Scientist: The target is a PRC-barrel domain-containing protein from Cyanophyceae: MFNIGDYVLNQQNGYLGKVIGYGHQLIDNVYTTTLQVLVAENENSQKRELVIEDIISAWTLNVAN

The starting antibody Fv, numbered sequentially along each chain, is: VH: QVQLVQSGAEVKKPGSSVKVSCKASGGSSNDYVDSWVRQAPGQGLEYLGWIVAVADTAKYNEKFKGRVTITADKSTSTAYMELSSLRSEDTAVYYCARSWAIPTPDNDAIKYWGQGTMVTVSS VL: DVVMTQSPLSLPVTLGQPASISCRSSQSLLLTYGITYLGWFQQRPGQSPRRLIYKASNLDSGVPDRFSGSGSGTDFTLKISRVEAEDVGVYYCMQARQFPHTFGQGTKLEIK

Backbone model:
């Protein structure tokens, strides 16, 4: 279970971000809950916000530091 | 921009271990995914696993679980891959590769590669 | 694991002619409409791999515009509009949608 504002890591690809909400996708006729995660731009580009969405089980809490 | 420089070639006997280093310059190791990929002579590319140093989190391809350990030293911007219980089939060039842990619309996959480290396992 | 299947595995091409390499994934690489975790890499003889294409169709900086990528879901194509001698090497597709990340078998491009 994740809260809005939690910092998380995607276990598939190592992406880091902050939880901003929940979503859903239809997979095999079953609505599957997803996590909407806000990421920041890298230091090499103009700052902009990007949201990445993946199924809940792909994410784990990043509580280090 | 980012350069990845790997440790030198190694010749090892079966049953021993090898530890390959990958030092990054330019950019920050805190915001990257460092991947390890190998290529046996005349063959394709095979993914070993990754580490995100800032999250102190690593993940290993199950094919190699139990023999591969991936670590990082944030203070030196260096990632390490150790392969134990070496076999002749482990003879390969080992690459470190880097992608972004915080992707952008313009850059979300492996971008930078090290020069490779030849590891030869022979009896 | 997601299986990436390339064709052809060997591609002899006459200089100046087009080339096309196909890559098919065993599962869709698309999540939440618009992000496709598919890259194309070139490995010249004796060199490390080099990224050509990211997100299926985006050309990396410094890569000649005769290279292009297309496709979505499970079927992807890398095209070279006019093959040059410097294009000799092995081309790999790679998926990063699901761990472990996996590569196609490689397509060896040669000048005939």

Every structure and effect here comes from a model's predictions, with nothing measured in a lab.

The first round is heavy A101L + light L31H. How does it fare?

Colleague: The pair is predicted to be harmful, so the starting design remains our reference, the best so far. Heavy Ala101, in CDR-H3, rests against target Leu16, and their backbones share a hydrogen bond. Light Leu31, in CDR-L1, only grazes target Glu53 and Asp54. The model cannot place the changed antibody with confidence, so there are no new contacts to compare. Leucine may crowd the backbone pairing, but either change could be responsible.

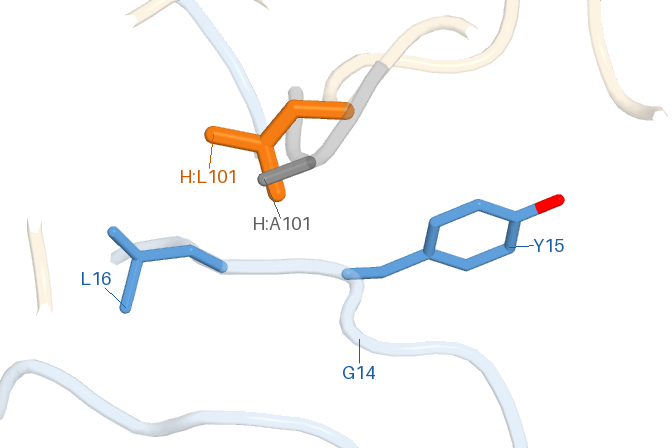
Heavy A101L is shown with the old side chain in gray, the new one in orange, and target Gly14, Tyr15 and Leu16 in blue. Here and below, any dashes link polar atoms that lie close in one sampled model; some don't hold up in repeat predictions, and the text doesn't count them.

Scientist: What about light Q98S, in CDR-L3?

Colleague: It is predicted to be neutral, and the reference stays. Glutamine and serine both just brush target Gln12, so shortening the side chain probably gives up little. Heavy Ile102 also loses touch with target Val39, at no apparent cost.

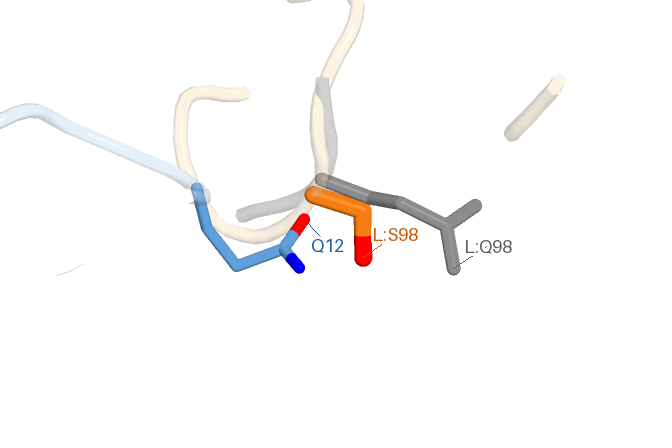
Light Q98S is shown beside target Gln12.

Scientist: How does heavy I102Q do in CDR-H3?

Colleague: That variant is more likely to bind, by the model, and becomes the reference. Isoleucine lies against target Val39 and Ala40, whereas glutamine keeps only Ala40, and heavy Pro105 comes away from target Arg48. Those contacts don't explain the gain. A polar side chain may simply suit a partly exposed spot near target Glu41.

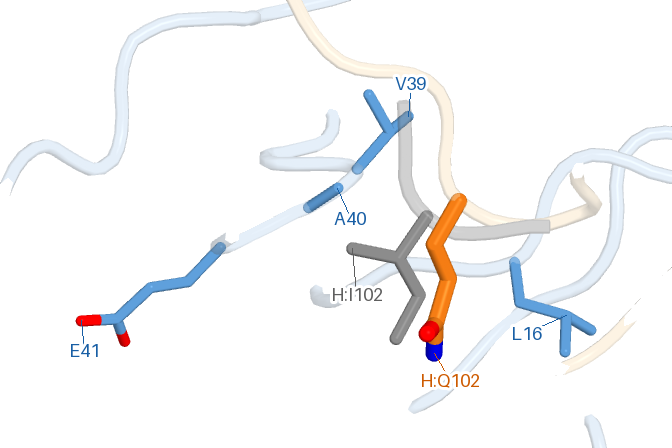
Heavy I102Q appears with target Leu16, Val39, Ala40 and Glu41.

Scientist: Next is light T32S, in CDR-L1.

Colleague: The change is predicted to be harmless but brings no gain, so it isn't kept. Threonine hydrogen-bonds to target Gln25 and leans on Glu53. Serine bonds to the Glu53 backbone instead, while heavy Lys59 stops packing against target Gln11. Both side chains carry a hydroxyl, which may allow an even trade.

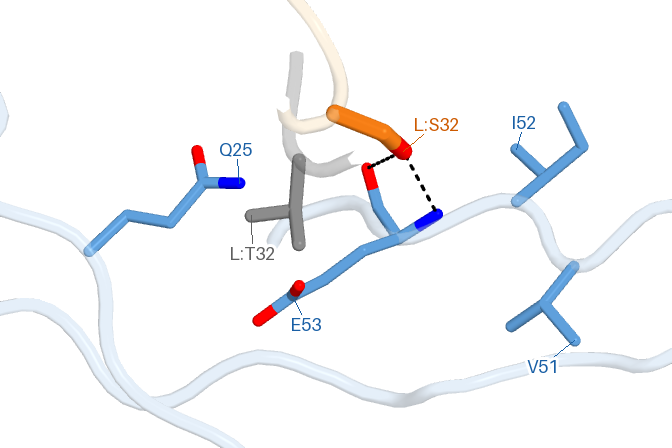
Light T32S is drawn with target Gln25, Val51, Ile52 and Glu53.

Scientist: And heavy D56L, in CDR-H2?

Colleague: It is predicted to be deleterious, and aspartate stays. Neither residue makes a consistent contact with the target. Over in CDR-H3, the backbone of heavy Asp108 loses its hydrogen bond to target Tyr15, but the contacts don't reveal how the change would cause that.

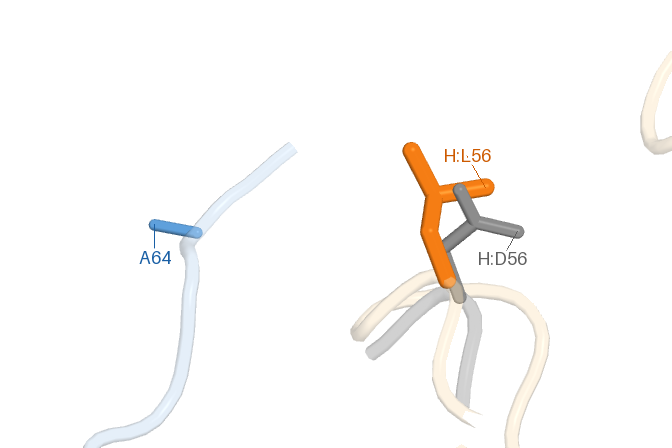
Heavy D56L is shown with target Ala64.

Scientist: What happens with light Y33G + light F99Y?

Colleague: Binding becomes far less likely, by the model, and neither is kept. In the reference, light Tyr33 in CDR-L1 covers target Val51, while light Phe99 in CDR-L3 sits against target Gln12 and hydrogen-bonds to it through its own backbone. The variant has no reliable placement. Glycine removes a ring and could loosen its loop, and tyrosine adds a hydroxyl that needs room, but this round cannot separate those effects.

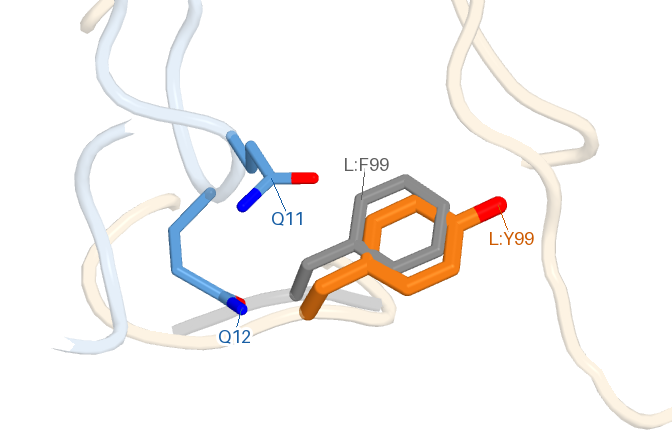
Light F99Y appears beside target Gln11 and Gln12.

Scientist: What does light A96N + light Q98K do, with both in CDR-L3?

Colleague: Together they are predicted to be beneficial, and both enter the reference. Light Ala96 only skims target Asn13, whereas asparagine's amide reaches target Tyr15 with a hydrogen bond. Light Lys98 grazes target Gln12 as glutamine does, and heavy Trp50 loses contact with target Leu9. The new bond is a plausible reason, though neither change is isolated.

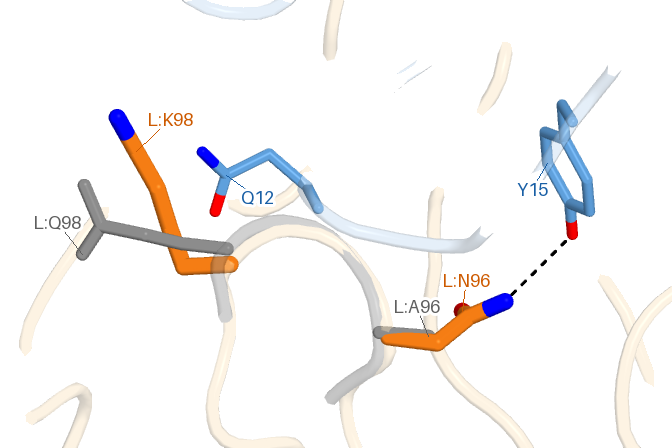
Light A96N + light Q98K is shown with target Gln12 and Tyr15.

Scientist: Back in CDR-H3, how does heavy P103V fare?

Colleague: It is predicted to be very harmful, so proline stays. Its ring nestles among target Tyr15, Val39 and Leu50, a largely hydrophobic patch on the strands. Valine keeps Tyr15 and Leu50 but misses Val39. Since valine is also nonpolar and similar in size, I infer that proline's shape, or its restraint on the loop, is what matters.

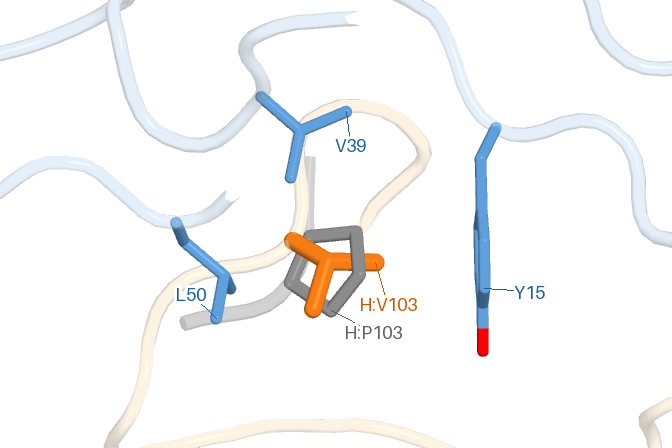
Heavy P103V is drawn with target Tyr15, Val39 and Leu50.

Scientist: The next round is heavy A101K + light T32N.

Colleague: That design is much less likely to bind, by the model, and the reference holds. Heavy Lys101 retains the backbone bond to target Leu16 but loses alanine's packing there. Light Asn32 still touches and hydrogen-bonds to target Glu53, but gives up threonine's contact with Gln25. Heavy Trp50 regains target Leu9, without rescuing the design. A long, charged side chain may sit poorly beside Leu16, though the light change could contribute too.

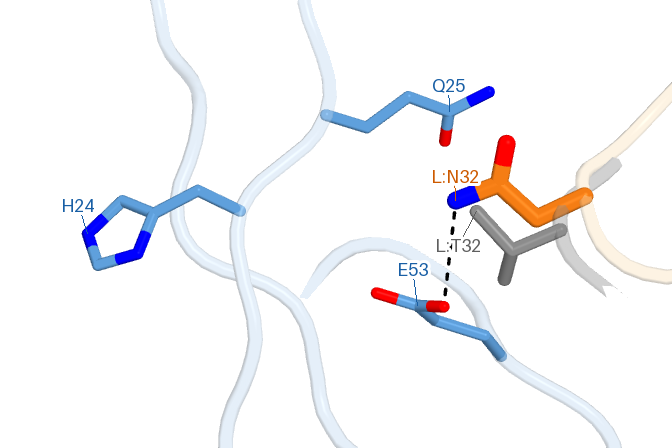
Light T32N appears with target His24, Gln25 and Glu53.

Scientist: What about heavy V54W + heavy Q102I?

Colleague: The combination is predicted to be strongly deleterious and is dropped. Heavy Val54, in CDR-H2, hardly reaches target Leu16 and Ala64, while tryptophan presses against both and against Asn62. Heavy Gln102, by now resting on target Val39, gives way to an isoleucine touching Leu16 and Ala40. Heavy Trp50 also picks up target Leu9. The added packing doesn't explain the decline. Undoing the earlier helpful I102Q probably contributes, leaving tryptophan's share unknown.

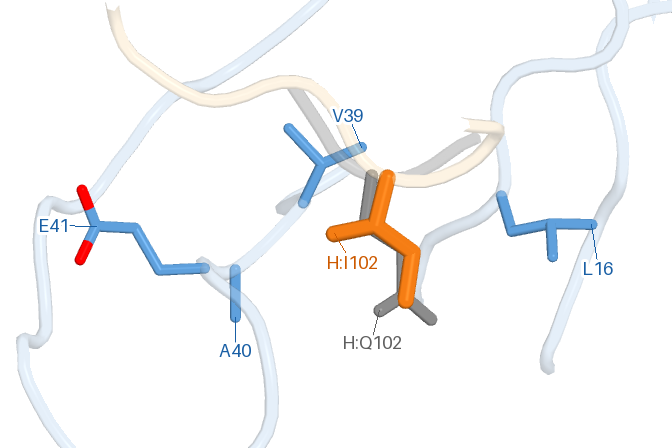
Heavy Q102I is shown with target Leu16, Val39, Ala40 and Glu41.

Scientist: And heavy D106E + heavy A109G, both in CDR-H3?

Colleague: This pair is predicted to be helpful and makes the new reference. Heavy Asp106 has no lasting target contact, but glutamate, one carbon longer, forms a salt bridge with target Arg48. Heavy Gly109 gives up alanine's faint touch on target Tyr15. Elsewhere, heavy Trp50 meets target Leu9 and light Tyr33 gains a hydrogen bond to target Glu53, while light Asn96 loses its bond to Tyr15. The acid's longer reach is an appealing explanation, but glycine could also help the loop settle.

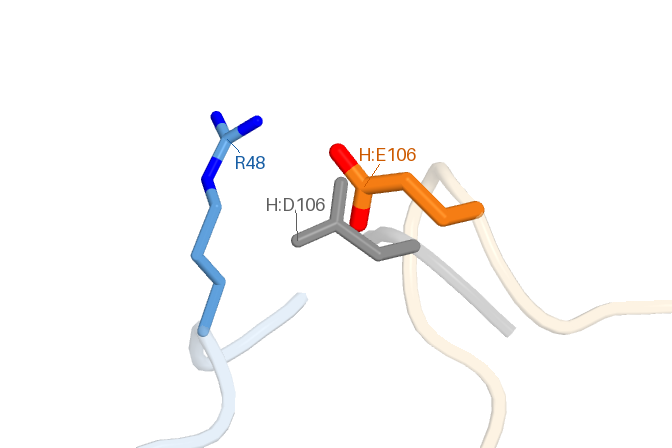
Heavy D106E is drawn beside target Arg48.

Scientist: How does heavy V54I do?

Colleague: The model makes it about as likely to bind, so valine stays. Valine brushes target Leu16 and Ala64, and isoleucine brushes only Leu16. This seems to be a peripheral position that tolerates a little extra bulk.

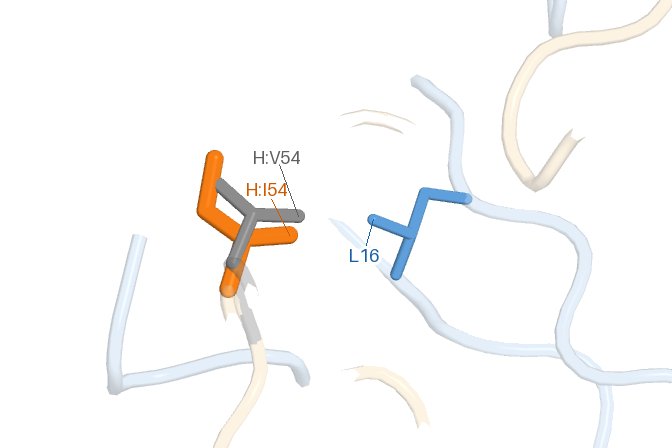
Heavy V54I appears beside target Leu16.

Scientist: What about heavy V54Y + heavy W100Y?

Colleague: They are predicted to be harmful together, leaving the reference unchanged. Heavy Tyr54 lies against target Leu16, Asn62 and Ala64, as tryptophan does there. At heavy position 100, in CDR-H3, either ring only skims target Tyr15. Light Asn96 recovers its bond to Tyr15, but light Tyr37 loses its packing on that residue, and heavy Trp50 leaves target Leu9. A large ring at heavy 54 may shift the antibody, although both aromatic variants come with a second change.

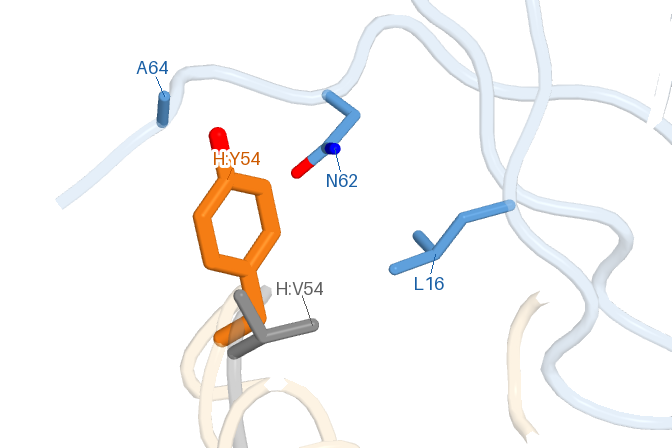
Heavy V54Y is shown with target Leu16, Asn62 and Ala64.

Scientist: What does heavy A101V do?

Colleague: It makes binding less likely, by the model, so alanine is retained. Valine preserves both the backbone bond and the packing with target Leu16, but other contacts move. Light Leu31 gains target Glu53, light Ile35 gains target Leu50, and light Asn96 bonds to target Tyr15. Meanwhile, heavy Trp50 loses target Leu9, and light Tyr33 lets go of Glu53. Alongside the paired leucine and lysine rounds, this single change suggests that the backbone pairing works best with a small side chain.

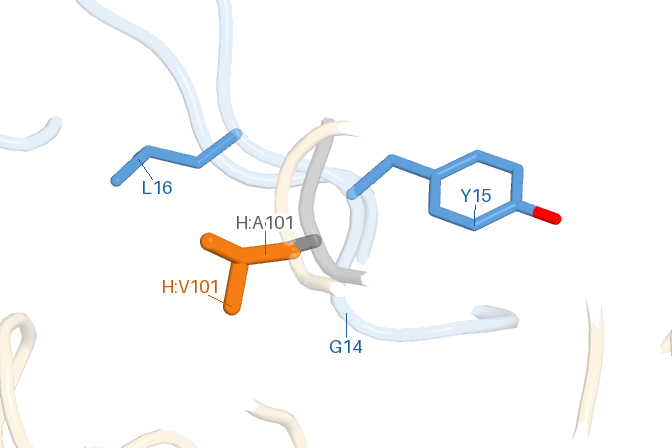
Heavy A101V is drawn with target Gly14, Tyr15 and Leu16.

Scientist: Next comes heavy V52N + light R97A.

Colleague: That is predicted to be highly deleterious, and neither carries forward. Heavy Val52, in CDR-H2, fits against target Leu9, Gly14 and Leu16. Asparagine keeps Leu9 and bonds to the Gly14 backbone, but loses Leu16. Light Arg97, in CDR-L3, forms a salt bridge with target Asp28, whereas alanine merely grazes Gln12. Packing also disappears between heavy Ala101 and target Leu16, heavy Pro103 and target Leu50, and light Leu31 and target Ile27. A polar group on a greasy patch and a missing charge could each be costly.

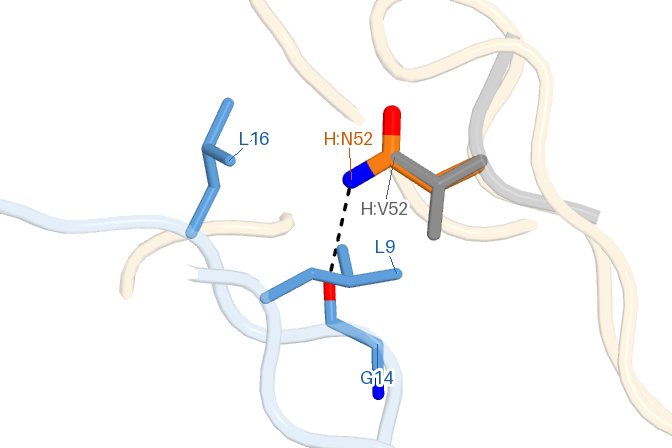
Heavy V52N appears with target Leu9, Gly14 and Leu16.

Scientist: How does heavy P105L + light Y33F fare?

Colleague: The prediction is that it is harmful, so the reference stands. Heavy Pro105, in CDR-H3, scarcely meets target Arg48. Leucine packs against it, but the salt bridge from heavy Glu106 disappears. Light Phe33 keeps target Val51 but, lacking tyrosine's hydroxyl, loses the bond to Glu53, and the packing there goes too. Light Thr32 leaves target Gln25, and light Arg97 loses its bridge to target Asp28. New contacts from heavy Asp31 to target Leu16 and light Asn96 to target Tyr15 apparently don't compensate. Either change could be behind the decline.

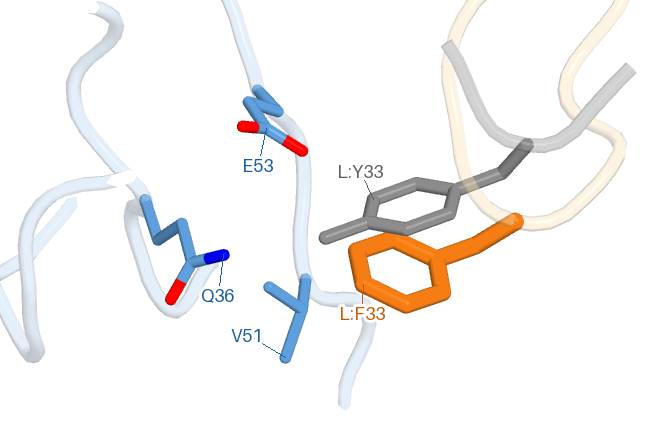
Light Y33F is shown with target Gln36, Val51 and Glu53.

Scientist: Which design comes out best overall?

Colleague: The one carrying heavy I102Q + heavy D106E + heavy A109G + light A96N + light Q98K. By the model, it is far more likely to bind than the start, and its interface is confidently predicted. Its sequence is: VH: QVQLVQSGAEVKKPGSSVKVSCKASGGSSNDYVDSWVRQAPGQGLEYLGWIVAVADTAKYNEKFKGRVTITADKSTSTAYMELSSLRSEDTAVYYCARSWAQPTPENDGIKYWGQGTMVTVSS VL: DVVMTQSPLSLPVTLGQPASISCRSSQSLLLTYGITYLGWFQQRPGQSPRRLIYKASNLDSGVPDRFSGSGSGTDFTLKISRVEAEDVGVYYCMQNRKFPHTFGQGTKLEIK

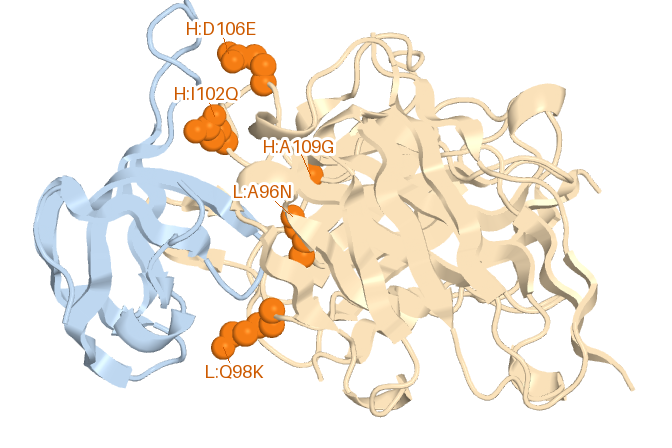
The whole final complex has the target in pale blue and the antibody in pale orange, with side chains that differ from the start as orange spheres.

Scientist: So what does this target want from a binder?

Colleague: The predictions favor a close, nonpolar fit around target Leu9, Gly14, Tyr15 and Leu16. That means aromatic heavy Trp50 and light Tyr37, compact heavy Val52, a small heavy Ala101 for the backbone pairing, and rigid heavy Pro103 against target Tyr15, Val39 and Leu50. Heavy Lys59, light Phe99 and light His101 hydrogen-bond to the target's Gln11 and Gln12 loop, and heavy Asp108 bonds to target Tyr15.

Around that core, they favor polar and oppositely charged partners: heavy Glu106 for target Arg48, light Arg97 and Lys98 for target Asp28, and hydroxyl-bearing light Thr32 and Tyr33 for target Glu53. Glutamine is also preferred over isoleucine at heavy 102.

Single changes argue against enlarging heavy Ala101, swapping heavy Pro103 for valine, or putting leucine at heavy 56. Paired changes argue, less certainly, against aromatic rings at heavy 54, a polar residue at heavy 52, and removing light Tyr33's hydroxyl or light Arg97's charge. Extra packing alone is a poor guide to predicted binding.